The target was a C-type lectin domain-containing protein from Cyprininae, possibly a single domain of it: MRPDKPVLSCKAGWQPFLSNCYEFSSNKVSWQTARLYCSGQGTLLLILGNDSREWDFIVQRTALSSESYWIGLTDAITGRWRWVDGTPYTMNSRHWEPGEPNNWLGEEDCGELTASGKLNDGHCSKNFRFICKAPASEN

The starting design was a 71-residue minibinder: SREFEELARRIERGTISVEEAGALFLRLIREAKAAGDEKLVRSIRQLFKNYNRRNRFSEAVVQEYIDIVKQ

Backbone model:
Amino acid sequence: MRPDKPVLSCKAGWQPFLSNCYEFSSNKVSWQTARLYCSGQGTLLLILGNDSREWDFIVQRTALSSESYWIGLTDAITGRWRWVDGTPYTMNSRHWEPGEPNNWLGEEDCGELTASGKLNDGHCSKNFRFICKAPASEN
Amino acid sequence: SREFEELARRIERGTISVEEAGALFLRLIREAKAAGDEKLVRSIRQLFKNYNRRNRFSEAVVQEYIDIVKQ
């Protein structure tokens, strides 16, 4: 490791992983409330990239609570699944509960990470825990 | 608004291309927000979502729409 490389850190109570910091809430709120909470502190409701290490890290943490968590995924803005930063979601059926998001009712609009570690398209008004994500900052 | 109703009719009749519909949606939502017409904004947003589910807009249209509604 180069000696002049910056030391990355997270706020107290946030969990570090690679170059990012994660807040796992203990309270339960609607998806929109979770989104506004994260953005109001300058962070984002969790957006997952293509790195399976990040996915595994998140699932390991959520399994400890056995709770569902909102993440930054929704089809409520445009009618198609997208991340809260506007980037498109690349469908990966291995991430979803069996048969999801193949909901014929068309009214389940927000991405929930369930206790099983899989995605479900839940009604955005339901109250779940949530995960905020931010880049780690330099000391 | 009269333009929004005409857009809705053209969609129902199938007499509008996806490209033209996209351009109209972007103009109409921008104008409705600028006018503070919240009822019209909600109507345009609902029709946009229903249309995009069945008729895929270009990424450029979708991204511009997101930028407008987030304002």

All structures and binding outcomes described here came from computational prediction, and none was measured.

The site lay mainly on target loops, around the stretch from Ala76 to Arg82. From helix 3 of the binder, Phe48 rested against target Thr78, while Lys49 lay along target Ile77, Thr78 and Gly79 and hydrogen-bonded to the Ala76 backbone. Binder Asn52 bonded to the backbone of target Thr78, binder Arg53 covered target Gly79, and both used their own backbones to bond to target Arg80. In the following binder loop, Arg56 also lay against that arginine. From helix 4, Glu59 formed a salt bridge with target Arg82, and Val62 and Ile66 touched target Thr78 and Arg82. This design was the initial reference. Each variant was built from the current reference and compared with it, and all substitutions were in the binder.

The first variant combined Arg56Tyr and Val69Phe, and its predicted affinity was far lower. Tyrosine removed a positive charge from beside target Arg80, while phenylalanine enlarged a helix 4 side chain that had only grazed target Ile77. The variant could not be placed reliably on the target, so there were no new contacts to inspect. Added bulk was a possible cause, but neither ring could be singled out.

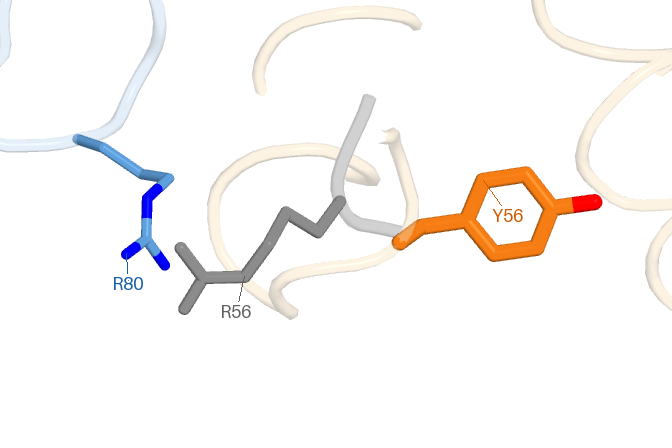
Arg56Tyr beside target Arg80, with the old side chain in gray, the new one in orange and the target in blue. These views use one predicted model apiece and draw its polar contacts as dashes; only those that persist from model to model count as bonds in the text.

With Asn52Asp, Arg53Glu and Val62Tyr, the modelled interface deteriorated sharply, and no dependable binding arrangement emerged. Aspartate lacks the amide with which Asn52 could donate a hydrogen bond to the target Thr78 backbone. Glutamate reversed the charge over target Gly79, and tyrosine needed more room than valine beside target Thr78 and Arg82. Any of these might have contributed.

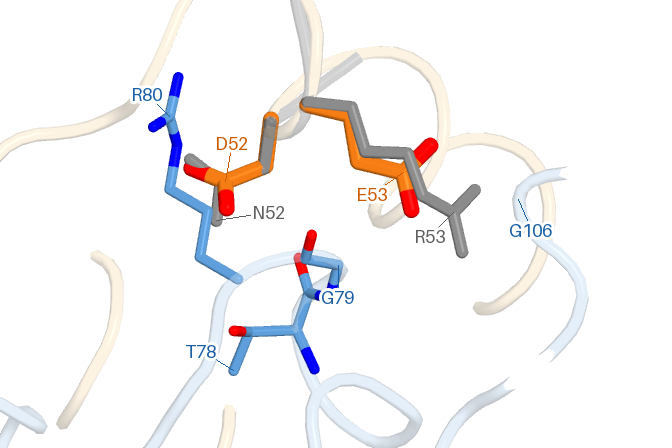
Arg53Glu and Asn52Asp, laid onto the earlier design's pose, with target Thr78, Gly79, Arg80 and Gly106.

Ile66Phe and Lys70Met, both in helix 4, raised predicted affinity. Phe66 kept the isoleucine's contacts with target Thr78 and Arg82 and also reached Ile77, Val84 and Gly86. Lys70 had lacked a steady partner, whereas Met70 lay against target Arg35 and Ile77. Elsewhere, binder Gln63 gained a hydrogen bond to target Arg82, and binder Lys49 and Val69 settled against target Ala76 and Ile77, respectively, although Arg56 lost its packing with target Arg80. Better coverage of the target's nonpolar side chains probably explained the gain, which belonged to the pair. Both substitutions entered the reference.

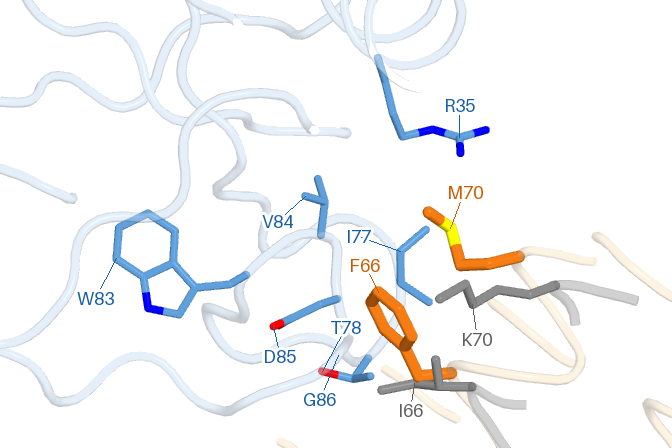
Ile66Phe and Lys70Met among target Arg35, Ile77, Thr78, Val84 and Gly86.

Lys49Tyr with Arg53Ser was expected to hurt binding severely. In the reference, Lys49 followed the target loop from Ala76 to Gly79, and Arg53 hydrogen-bonded to the backbones of target Gly79 and Trp104. The variant's position was uncertain, but a rigid ring might follow that loop less well than a flexible lysine, and serine lacks the reach of arginine.

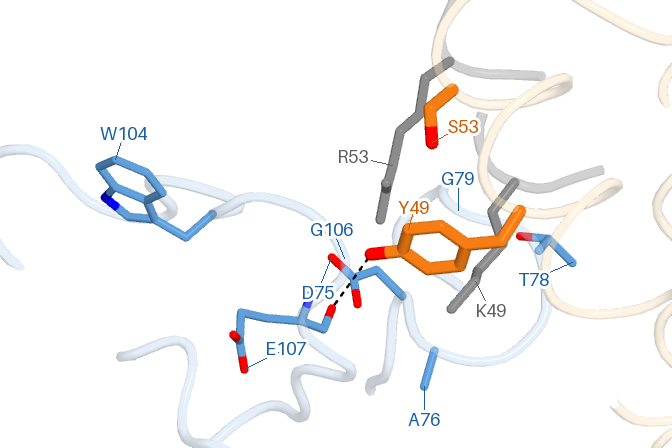
Lys49Tyr and Arg53Ser near target Ala76, Thr78, Gly79 and Trp104.

Lys49Val and Met70Tyr together gave a much lower predicted affinity and no trustworthy complex. Short, branched valine was unlikely to span target Ala76 to Gly79 as lysine had, and tyrosine might have fitted less easily than methionine against target Arg35 and Ile77. The two effects could not be separated.

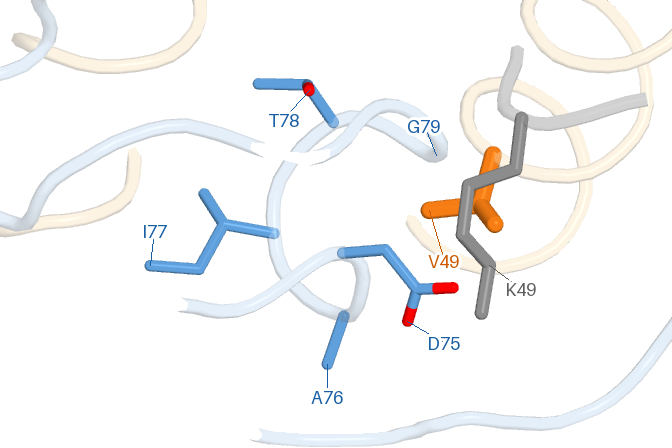
Lys49Val alongside the target loop from Asp75 to Gly79.

The next variant carried Arg45Lys, Phe48Ile and Glu59Lys, and the modelled interface deteriorated so much that its geometry was left undefined. Arg45 had bonded to the target Ala76 backbone, Phe48 had rested on target Thr78, and Glu59 had paired with target Arg82. Turning that salt bridge into a meeting of positive charges was a plausible cause, though the two helix 3 changes could also have mattered.

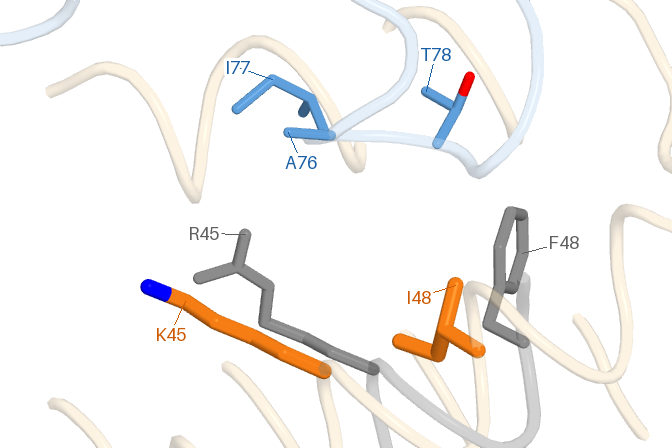
Phe48Ile and Arg45Lys with target Ala76, Ile77 and Thr78.

Tyr65Val with Phe66Tyr lowered predicted affinity greatly. Tyr65 had only brushed target Ile77 and Thr78, whereas Phe66 sat among target Ile77, Thr78, Arg82, Val84 and Gly86. A hydroxyl group is costly to bury without a hydrogen-bond partner, and shrinking residue 65 might have removed support within the binder. Without a reliable complex, both explanations remained conjecture.

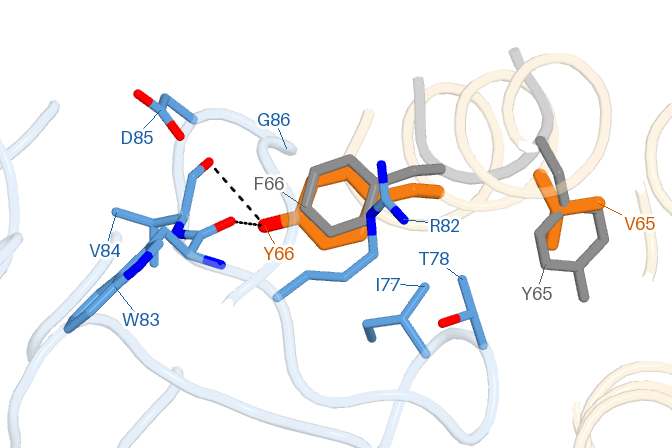
Phe66Tyr and Tyr65Val near target Ile77, Thr78 and Arg82 to Gly86.

Gln46Ala, Lys49Tyr and Arg53Ile, all in helix 3, were expected to hurt considerably. Gln46 had made only glancing contact with target Gly106, but Lys49 and Arg53 had together covered target Ala76 to Arg80. An isoleucine side chain cannot replace arginine's hydrogen bonds to the target backbone. As with the earlier change at both 49 and 53, the binder found no convincing placement, suggesting that at least one of these long, basic residues mattered.

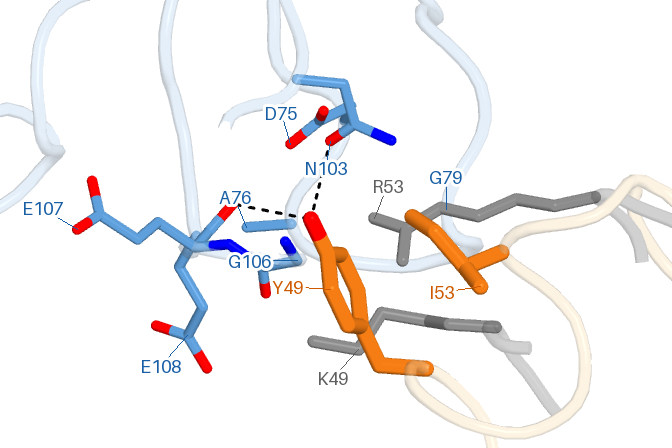
Lys49Tyr and Arg53Ile with target Asp75, Ala76, Gly79 and Gly106 to Glu108.

Arg56Pro, Val62Ile and Gln63Arg left predicted affinity about the same. Pro56 touched target Arg80 without bringing a like charge, and Ile62 kept the valine's partners, target Thr78 and Arg82. Arg63 bonded to the target Gly86 backbone, but put a positive charge near target Arg82, where glutamine had made a hydrogen bond. Binder Phe66 also lost contact with target Thr78. Gains and losses may have cancelled, and the reference was retained.

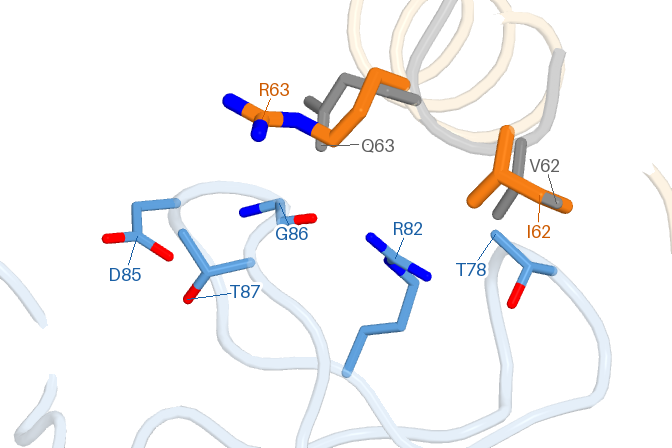
Gln63Arg and Val62Ile near target Thr78, Arg82, Asp85 and Gly86.

When Gln63Arg was made alone, the modelled interface improved. Residue 63 still lay against target Gly86, but exchanged its hydrogen bond to target Arg82 for one to the backbone of target Asp85. The longer side chain, with its several hydrogen-bond donors, apparently suited this stretch of backbone. The result also suggested that the companion substitutions in the preceding variant had masked a benefit. Arg63 was carried forward in the reference.

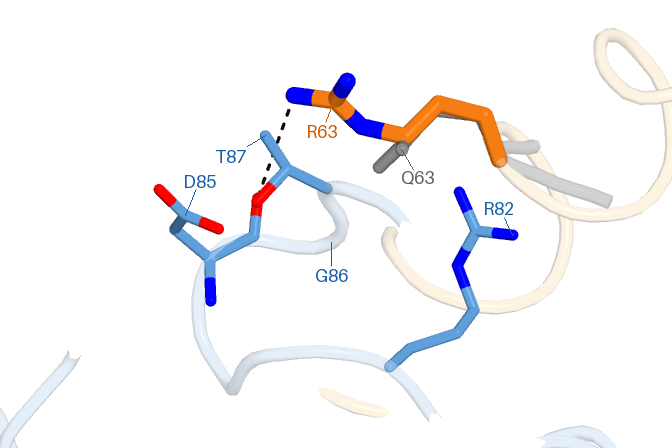
Gln63Arg with target Arg82, Asp85, Gly86 and Thr87.

For Arg53Ser with Arg54Glu, predicted affinity was lower. Ser53 kept the backbone hydrogen bond to target Arg80 but no longer covered Gly79, and Glu54, at a position previously without a steady contact, only skimmed target Arg80. Binder Lys49 lost its packing with target Ala76 and Ile77, along with a salt bridge it had made to target Glu108 in the reference. New contacts from binder Met70 to target Trp31 and Arg35 apparently did not make up for the looser fit of helix 3.

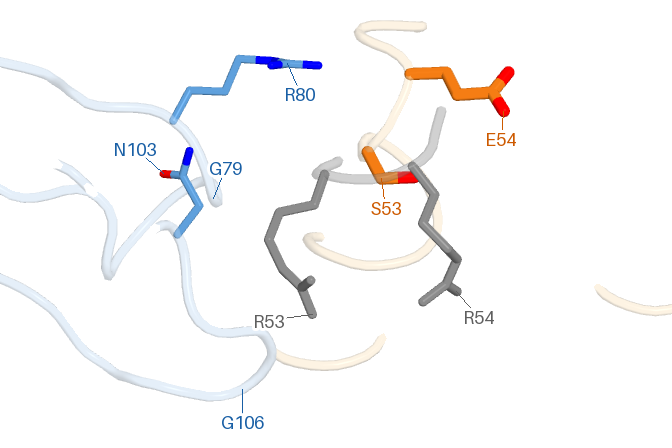
Arg53Ser and Arg54Glu near target Gly79, Arg80, Asn103 and Gly106.

Tyr65Phe, which removed only a hydroxyl group, was expected to hurt. Tyrosine had lightly touched target Ile77 and Thr78, and phenylalanine grazed only Ile77. Binder Arg45 meanwhile gained packing with target Ile77 and a salt bridge to target Glu108, so the contacts did not readily explain the decline.

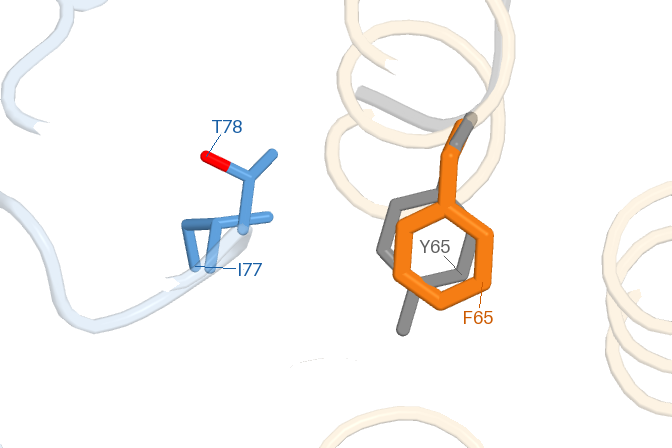
Tyr65Phe beside target Ile77 and Thr78.

Arg56Glu made little difference to predicted affinity and was not adopted. It removed the like charge next to target Arg80, but the glutamate scarcely reached that residue and formed no salt bridge. The backbone hydrogen bond from binder Arg53 to target Arg80 also disappeared. Relief from repulsion may have been offset by these lost contacts.

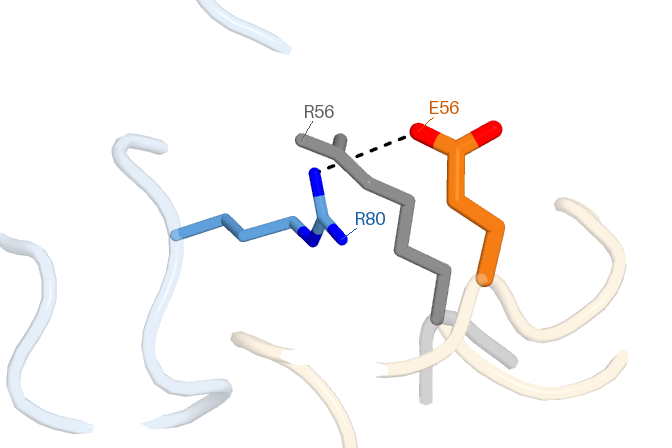
Arg56Glu beside target Arg80.

After Phe66Lys, the modelled interface deteriorated drastically, leaving no credible docking geometry. Lysine put a narrow, charged chain where a broad ring had covered target Ile77 and Val84, and its charge would have been close to target Arg82. This single substitution supported the inference that the position called for a nonpolar side chain.

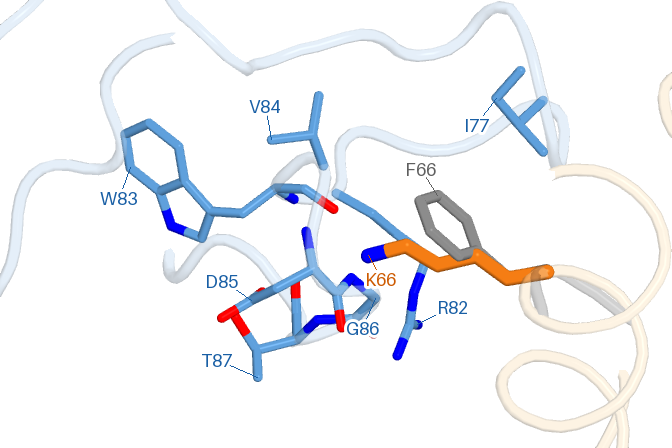
Phe66Lys, laid onto the earlier design's pose, with target Ile77 and Arg82 to Thr87.

Phe48Arg and Lys49Thr produced a steep fall in predicted affinity. Arginine introduced a charge where the ring had met target Thr78. Threonine had neither the length to follow target Ala76 to Gly79 nor the charge to pair with target Glu108. The new contacts could not be established, and either change might have been responsible.

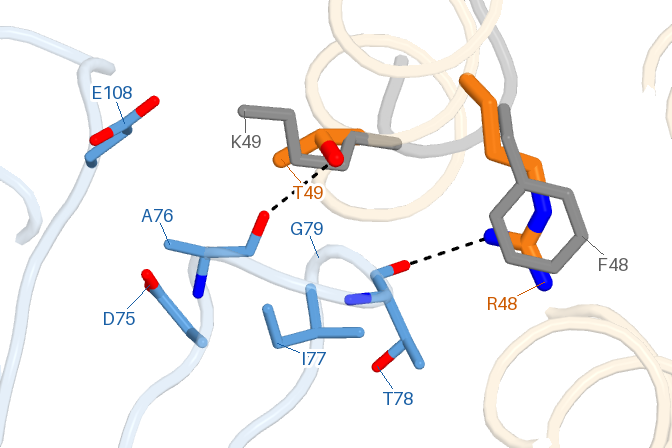
Lys49Thr and Phe48Arg with target Asp75 to Gly79 and Glu108.

Glu59Gln was expected to hurt a great deal. Glutamine is nearly the size of glutamate and still hydrogen-bonded to target Arg82, but the salt bridge was gone, as was the backbone bond from binder Arg53 to target Arg80. So large an effect from so similar a shape pointed to the negative charge itself, consistent with the earlier variant containing Glu59Lys.

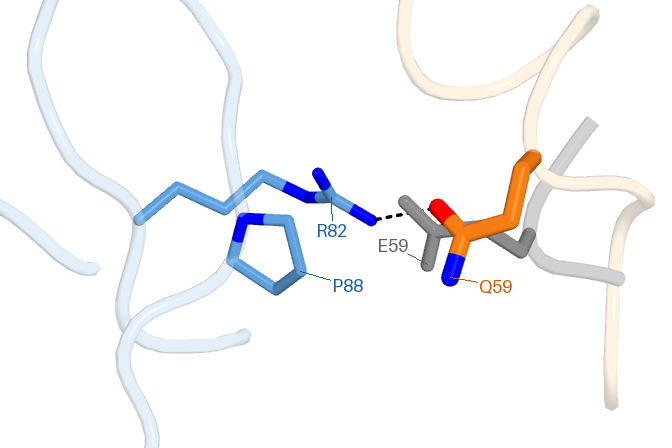
Glu59Gln near target Arg82 and Pro88.

With Arg45Ile, Arg56Pro and Val62Ala, predicted affinity was higher, and the variant became the reference. Ile45, like the arginine in the preceding reference, only grazed target Ala76 and Ile77. Pro56 lay against target Arg80 without charge repulsion, Ala62 touched target Thr78 and Arg82 more lightly than valine had, and binder Met70 gained a backbone hydrogen bond to target Arg35. Proline may have stiffened the loop, while alanine favors helices and may have let helix 4 settle. Proline had also appeared in a neutral variant, however, and no one substitution could be credited.

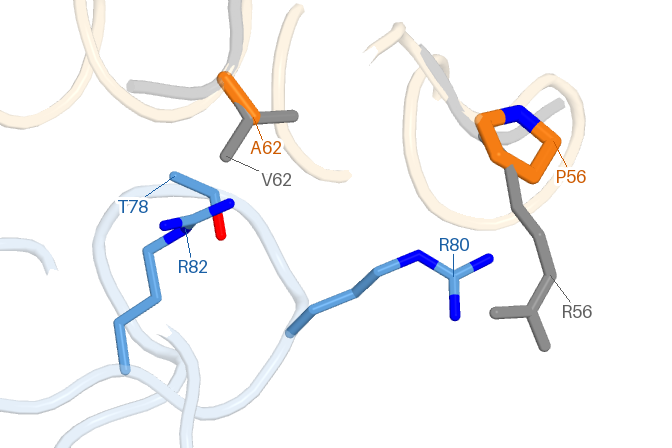
Val62Ala and Arg56Pro with target Thr78, Arg80 and Arg82.

This was the best design overall, with a confidently modelled interface and a predicted affinity far above that of the start. It carried Arg45Ile, Arg56Pro, Val62Ala, Gln63Arg, Ile66Phe and Lys70Met: SREFEELARRIERGTISVEEAGALFLRLIREAKAAGDEKLVRSIIQLFKNYNRRNPFSEAVAREYFDIVMQ

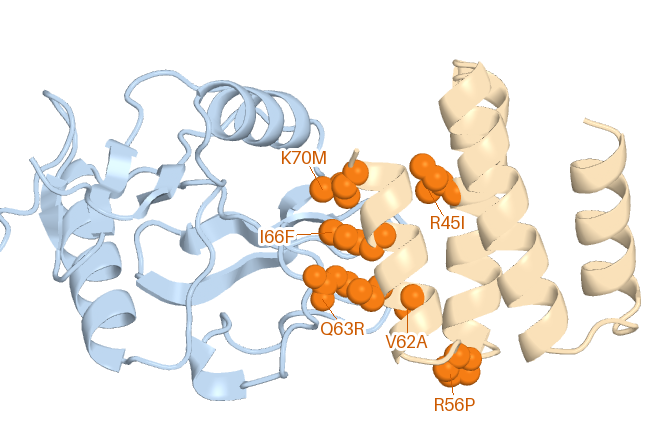
The whole final complex, with the target in pale blue, the binder in pale orange and the side chains that differ from the start as orange spheres.

Against this target, the predictions favored a binder that combined nonpolar coverage with a few well-placed charges. On helix 4, this meant phenylalanine at 66 and flexible methionine at 70 over target Ile77 and Val84, flanked by Tyr65 and Val69. It also meant a negative charge at 59 for target Arg82, and arginine at 63 to reach the target Asp85 backbone. On helix 3, the favored designs kept Phe48 and Asn52 at target Thr78 and long, basic side chains at 49 and 53 along the same loop, although these positions were changed only in combinations. Positions 45, 56 and 62 were more permissive, accepting isoleucine, proline and alanine together. The predictions argued against neutralizing residue 59, placing lysine at 66 or removing the hydroxyl at 65, and, less conclusively, against short or rigid replacements at 49 and 53 and aromatic rings at 62, 69 or 70.